# Mutating a minibinder against CpcD

A tryptophan sits in a loop of CpcD, offering a broad aromatic face beside a stretch of β-sheet. This cyanobacterial protein is our target, and its partner is a minibinder of 79 residues.

Target sequence: MTSKKPSDKASSKKQAPPASPPSPPPASSGGLKVQVIYLAARSGSAKSPAKDALWFATYPIIPRTGDCLFRDGMYYRVERVFLYENTAPGWCADIEVSYYGRR

Starting binder: QLEERFRRVGGKRRALDLGDWRVLYVSRRAGDRYIADYLVEKRVGDRWEPVRFSFLRAKEKFSEERLRNLARLMVEASQ

Modelled complex:
């Protein structure tokens, strides 16, 4: 297997001590995991995605209504946020979005 | 918890079996919106493990074809 070290020497460039300690240790300081839901509009613009989509995303804060989320060259506006009281399902909010624009 | 949430939803319950994956779903009207609830399960040994649920809202009724397409999408998105 000759391709297992393509140019990884840079990654062993000594994980130089970070300028500061890692942030919260246990979550590896994650973000807040949310489920994003895009339901395509019947008469959406020609540039809007034509198919429904769902994906998970992680943010340092939960996005708010009116925020725009960037994904795959597109901005989606947050229309509604459903918060969960705990993380039992594995994510803490559902985010409904609409197409806002392309980058 | 996810199964209990799904159990409280009214309407016609449907299932889509995709080998080691199963999606349970139901659609109903709620006020001025139509709701589709989904529970995606993956076979683990002799049991089904829930791996994703989704709560979808639309102003128009979900066609049967759209409901099935969304169920397939959720399996694809869970792999």
């Amino acid at each position: 297997m000759t391709s297992k070290k393509p140019s990884d020497k840079a990654s062993s460039k000594k994980q130089a001590p970070p300028a500061s300690p890692p942030s919260p240790p246990p979550a590896s300081s994650g973000g807040l995991k949310v489920q994003v839901i895009y339901l395509a509009a019947r008469s959406g613009s020609a540039k809007s995605p034509a198919k429904d989509a769902l994906w998970f995303a992680t943010y340092p804060i939960i996005p708010r209504t009116g925020d725009c989320l960037f994904r795959d060259g597109m901005y989606y506006r947050v229309e509604r946020v459903f918060l969960y009281e705990n993380t039992a399902p594995g994510w803490c909010a559902d985010i409904e979005v609409s197409y806002y624009g392309r980058r | 918890q996810l199964e209990e949430r799904f159990r409280r939803v009214g309407g016609k319950r449907r299932a889509l079996d995709l080998g080691d994956w199963r999606v349970l779903y139901v659609s109903r009207r709620a006020g001025d919106r139509y709701i589709a609830d989904y529970l995606v399960e993956k076979r683990v040994g002799d049991r089904w493990e829930p791996v994703r649920f989704s709560f979808l809202r639309a102003k128009e009724k979900f066609s049967e074809e759209r409901l099935r397409n969304l169920a397939r999408l959720m399996v694809e998105a869970s792999q």

All structures here are models, and every verdict on binding is a prediction drawn from them, not a measurement.

The tryptophan is the target's W91. At the start, the binder's fourth strand (residues 52 to 57 at the interface) hydrogen-bonds to the target's Q35 and lies against W91, F82, I37 and L39. The binder's second helix covers the target's D52, A53 and L54. Mutations are always in the binder, and each mutant is compared with the reference, the best design so far.

## L56R+E60D

Should L56R+E60D be adopted, the target is predicted to be held far more weakly. In the reference, the binder's L56 rests on the target's I37 and L39, while its E60 forms a salt bridge with the target's R42. The mutant has no reliable pose. A charge on that nonpolar patch is a plausible cause, but the mutations are not separated here.

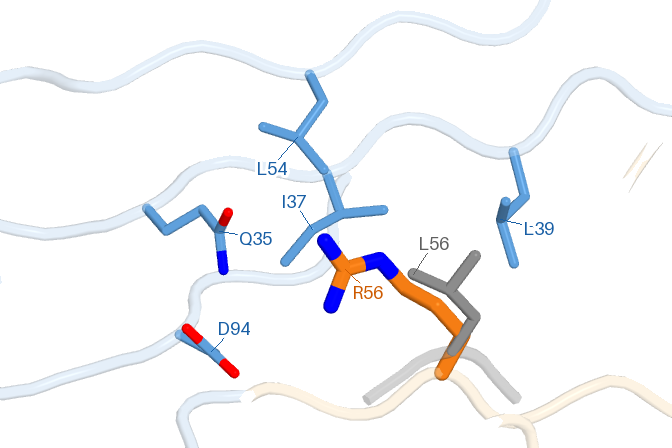
L56R near the target's I37, L39 and L54, with the old side chain gray, the new one orange and target residues blue. These views use one predicted model apiece and draw its polar contacts as dashes; the text goes by what most predictions agree on, which may be fewer bonds.

## M74L

With M74L installed, the binder is predicted to prove superior, and it becomes the reference. Both side chains lie against the target's L54, and the less flexible leucine may fit it more snugly. The pose also shifts: the binder's R52, R66 and A77 gain contact with the target's W91, L39 and F56, respectively, while its R52 and F53 lose hydrogen bonds to Q35.

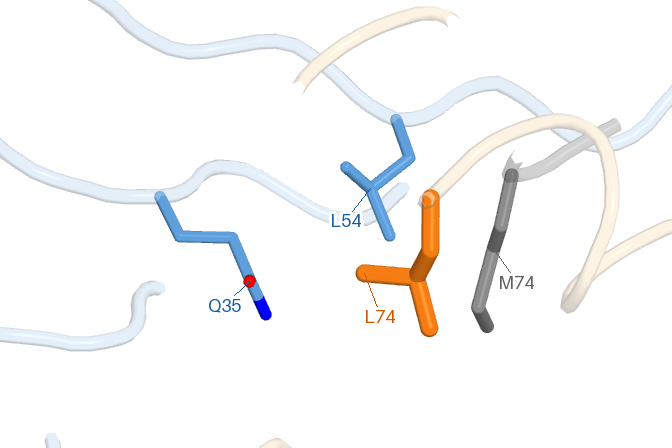
M74L beside the target's Q35 and L54.

## R66Q+L74T

The binder bearing R66Q+L74T is expected to stick far worse than the reference, and no dependable pose emerges. Its R66 had touched the target's L39, hydrogen-bonded to the A40 backbone and paired with D52. Glutamine cannot form that salt bridge, and threonine offers the target's L54 less nonpolar surface than leucine. Either change could be responsible.

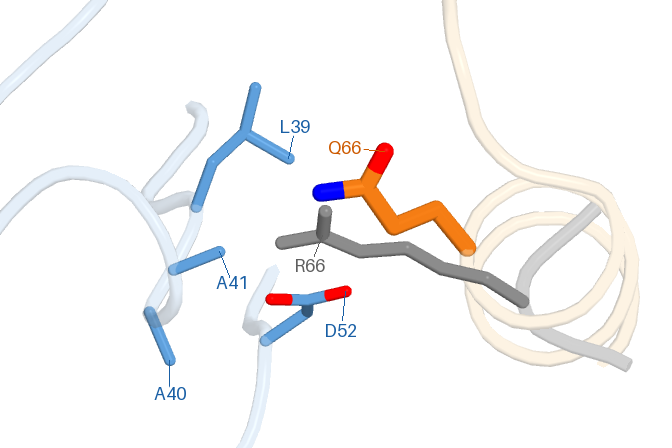
R66Q among the target's L39, A40 and D52.

## F55M

The modelled interaction of the F55M variant loses strength against the reference. Methionine still meets the target's F82, as phenylalanine did, but the binder's second helix gives up contacts with the target's L39, A53 and F56. The cost may lie in that loosening more than at the mutated position.

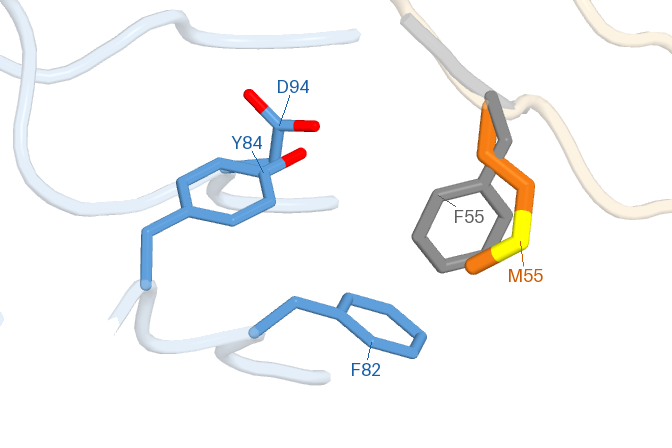
F55M with the target's F82, Y84 and D94.

## F53M

Adopting F53M should, by prediction, leave the target held more weakly. The binder's F53 only grazes the target's W91 in this reference, and methionine just brushes Y84 and W91. These faint contacts explain little, although the binder's helix again loses touch with the target's L39 and A53.

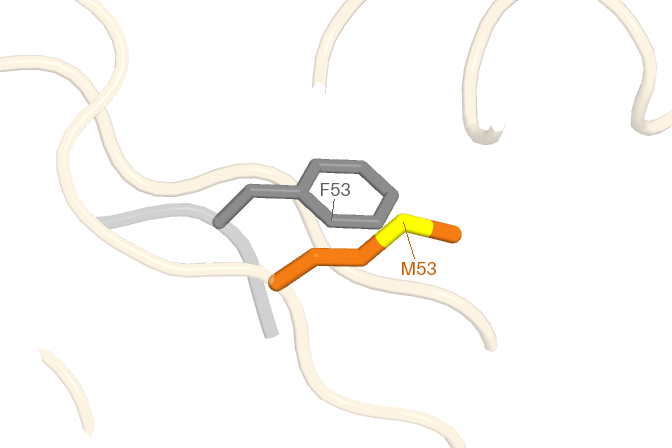
F53M, with no target residue close enough to be drawn.

## E60D

With E60D installed alone, the model gives an inferior binder. Aspartate keeps the salt bridge to the target's R42 but no longer lies against it, probably because it is shorter. This loss is milder than that of L56R+E60D, which hints that L56R did harm there, although the reference has since changed.

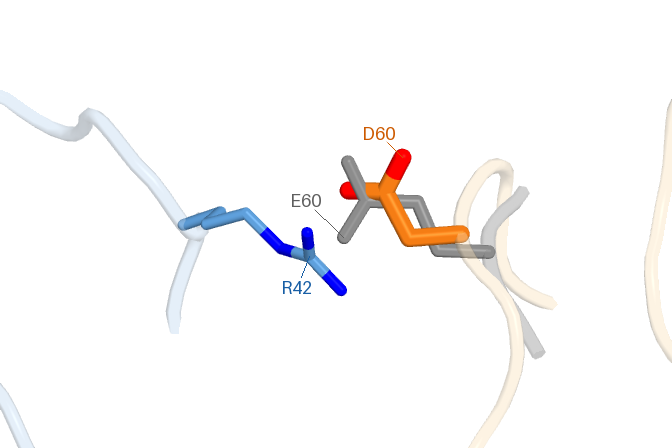
E60D facing the target's R42.

## F55A

The binder bearing F55A is predicted to stick worse than the reference. Its contact with the target's F82 disappears, and alanine scarcely reaches I37 and D94. A methyl group is presumably too small to cover the surface left by the ring.

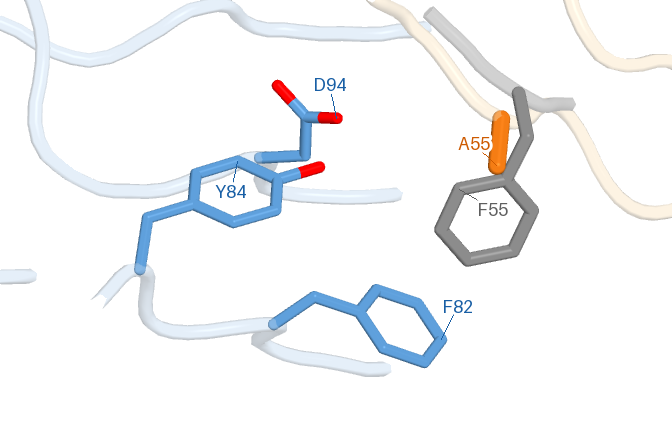
F55A near the target's F82, Y84 and D94.

## R57E

The computed interaction of the R57E variant loses a great deal of strength. The binder's R57 lies against the target's F82 and pairs with E96, but sits close to the like-charged R80. Glutamate turns that repulsion into a salt bridge with R80, yet forfeits the F82 and E96 contacts. Arginine's long side chain, and its charge in a partly acidic neighborhood, seem to be worth more than the new pair.

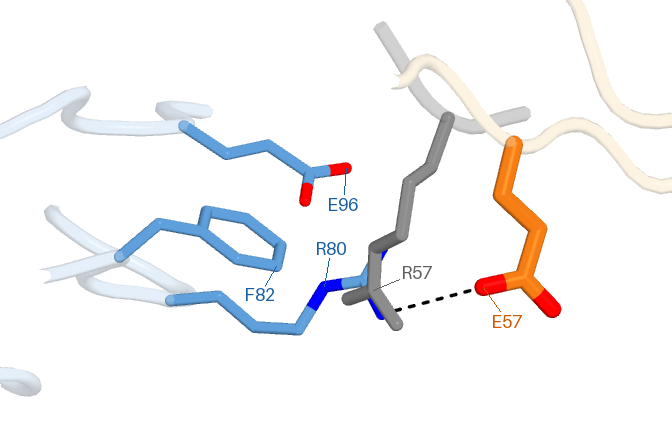
R57E among the target's R80, F82 and E96.

## A77S

Should A77S be adopted, a weaker hold on the target is expected. Serine keeps alanine's contact with the target's F56 and adds a hydrogen bond to Q35, while the binder's R66 slips off the target's L39. A hydroxyl must shed water to enter an interface, and the new bond may not repay that cost.

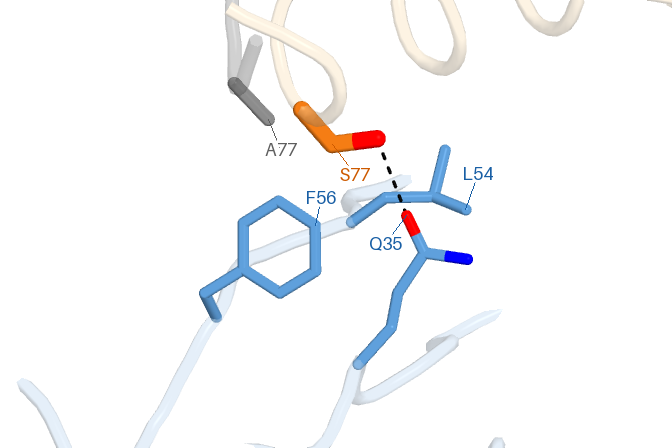
A77S beside the target's Q35, L54 and F56.

## L70F

With L70F installed, the binder is predicted to be inferior. Leucine sits on the target's L39 and D52, whereas phenylalanine moves onto I37 and L54. The binder's L56 loses the target's I37, and its R66 and A77 lose L39 and F56. The larger ring may be crowding its neighbors, and regained hydrogen bonds to the target's Q35 do not make up for it.

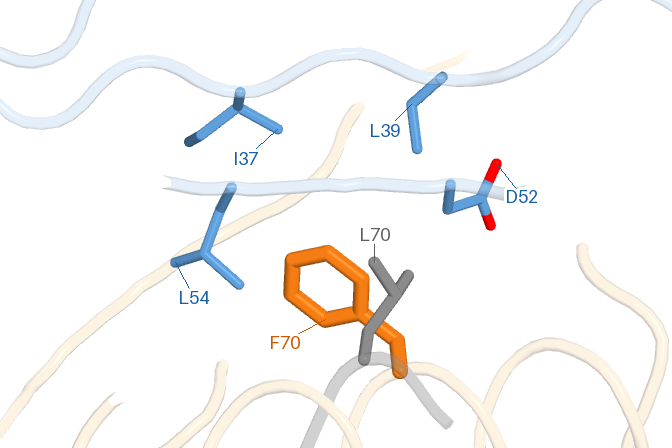
L70F with the target's I37, L39, D52 and L54.

## R52I

The binder bearing R52I is predicted to stick better than the reference and replaces it, keeping M74L. Arginine lay on the target's F56 and W91 but brought its charge close to the target's K33. Isoleucine keeps the aromatic contacts without that repulsion, a likely source of the gain.

The binder's S54 now also touches W91, and its L56 reaches the target's L54. Meanwhile, its F55 leaves the target's F82 and its R57 loses the salt bridge to E96, so that particular pairing appears dispensable.

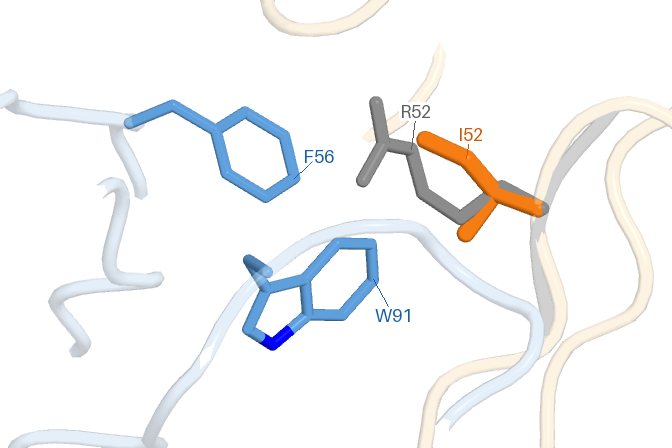
R52I against the target's F56 and W91, with the old binder laid onto the new pose.

## V9A

The modelled interaction of the V9A variant loses strength against the reference. Position 9, in the binder's first helix, makes no lasting contact with the target in either form. The contacts do not explain this result.

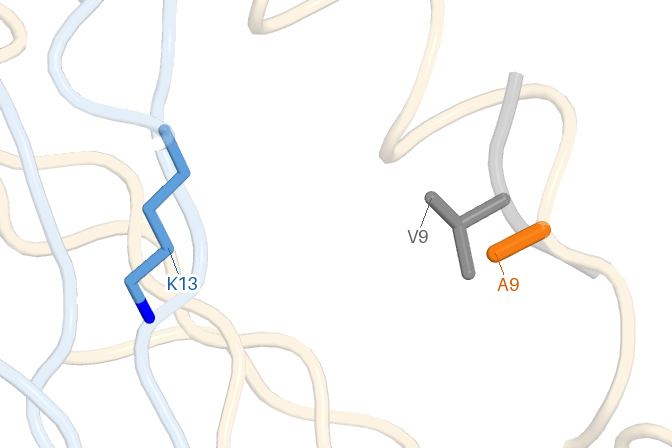
V9A with the target's K13.

## R8E

Should R8E be adopted, the target is expected to be held about equally tightly, so the reference stays. Neither side chain engages the target consistently, which may be why reversing the charge matters so little.

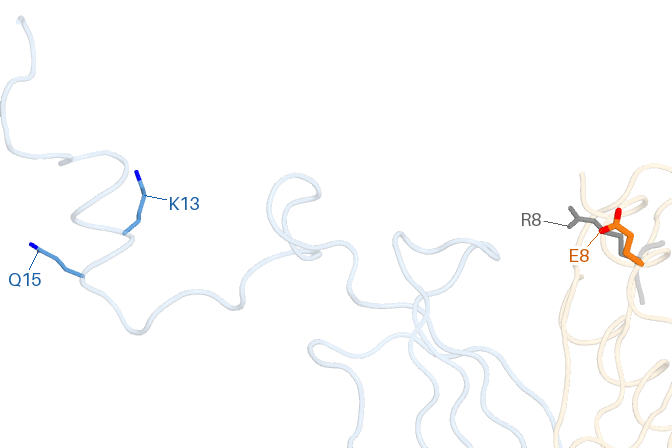
R8E with the target's K13 and Q15.

## F55M+L56V

With F55M+L56V installed, the binder is predicted to prove superior, and both mutations join M74L and R52I in the reference. Methionine keeps the contact that F55 now makes with the target's Y84, and its backbone gains a hydrogen bond to Q35. At binder position 56, leucine's contacts with the target's I37 and L54 give way to valine's with L39.

Valine favors β-strands, and the pair may seat this strand better. F55M alone was unfavorable in an earlier reference, but L56V is never tested alone, so neither can take the credit.

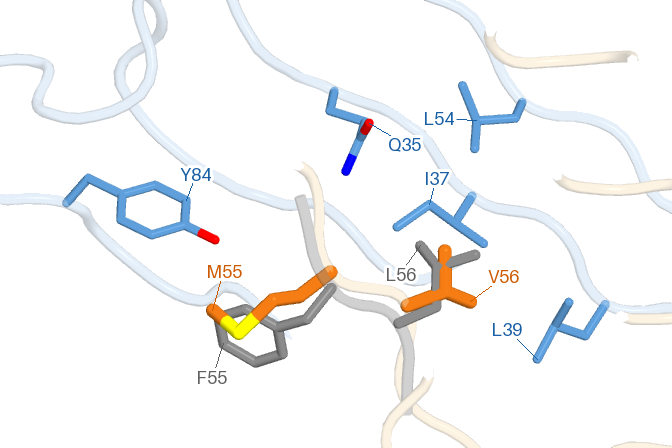
F55M+L56V with the target's Q35, I37, L39, L54 and Y84.

## R57F+L74K

The binder bearing R57F+L74K is predicted to stick far worse than the reference, with no trustworthy pose. Its R57 had rested on the target's F82 and paired with D94, which phenylalanine cannot do. Lysine, in turn, puts a charge where the binder's L74 covered the target's L54. Both changes look unsuitable, and their shares are unknown.

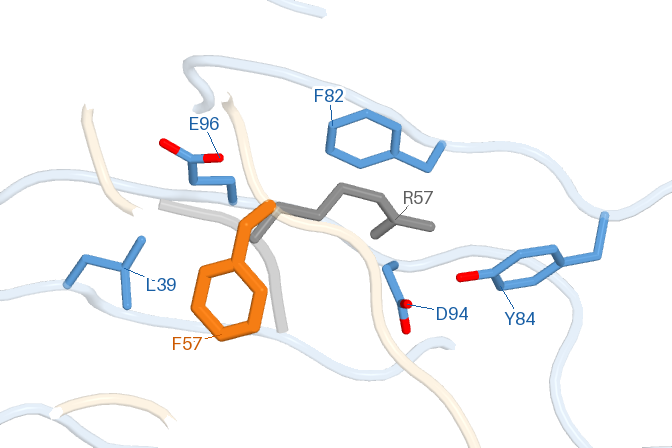
R57F near the target's F82, D94 and E96.

## V51I

The computed interaction of the V51I variant roughly keeps the strength of the reference, which stays in place. Position 51 belongs to the binder's fourth strand, but neither valine nor the slightly larger isoleucine makes a stable contact with the target.

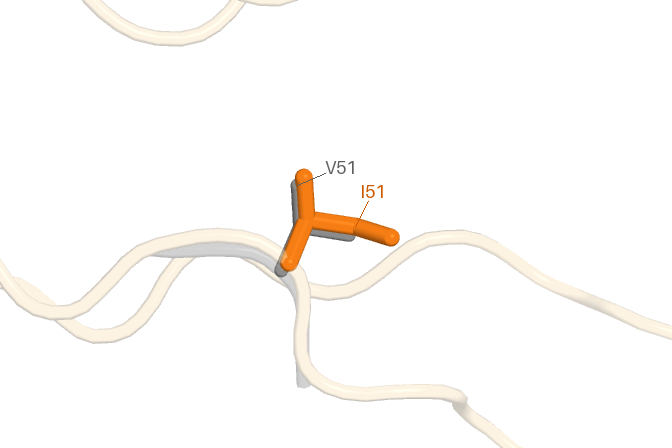
V51I, with no target residue near enough to be shown.

## R33A+S54G

Should R33A+S54G be adopted, the model expects the target to be held far more weakly. Alanine removes the binder's R33 charge from near the target's R80. Glycine gives up the hydrogen bond from the binder's S54 to the target's Q35, along with most of its contact with W91. The binder's M55 also leaves the target's Y84, and its R57 loses the salt bridge to D94. A glycine loosening the strand is a reasonable suspect, but it is not isolated.

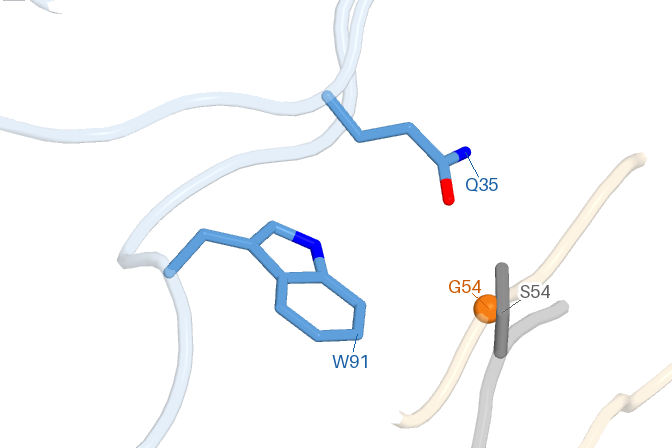
S54G beside the target's Q35 and W91.

## What the predictions favor

The best design carries R52I+F55M+L56V+M74L. It is predicted to bind far better than the starting binder, and its modelled interface is a confident one.

Best design: QLEERFRRVGGKRRALDLGDWRVLYVSRRAGDRYIADYLVEKRVGDRWEPVIFSMVRAKEKFSEERLRNLARLLVEASQ

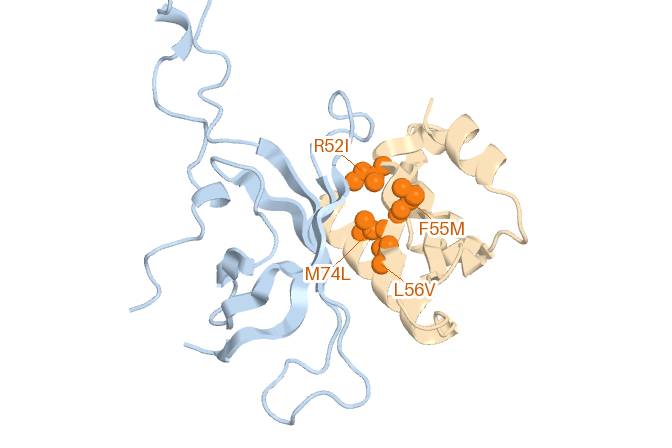
The whole final complex, with the target pale blue, the binder pale orange and side chains that differ from the start as orange spheres.

Along the binder's fourth strand, the predictions favor an uncharged, nonpolar residue at 52 against the target's F56 and W91, with phenylalanine kept at 53. Serine at 54 and the backbone at 55 hydrogen-bond to the target's Q35. Methionine at 55 and valine at 56 work as a pair, covering the target's Y84 and L39. Position 57 favors arginine, which can lie on the target's F82 and reach D94 or E96.

On the binder's second helix, the favored design keeps R66 against the target's A40 backbone and D52. Leucines at 70, 73 and 74 cover the target's L39, A53 and L54, and a small alanine at 77 meets F56.

The single mutants argue against glutamate at binder position 57, alanine at 55 or 9, aspartate at 60, phenylalanine at 70 and serine at 77. The paired mutants suggest, less firmly, avoiding charge at 56 or 74, glycine at 54 and the loss of arginine at 66. Here a new hydrogen bond or salt bridge is not enough to improve predicted binding if the surrounding nonpolar fit suffers.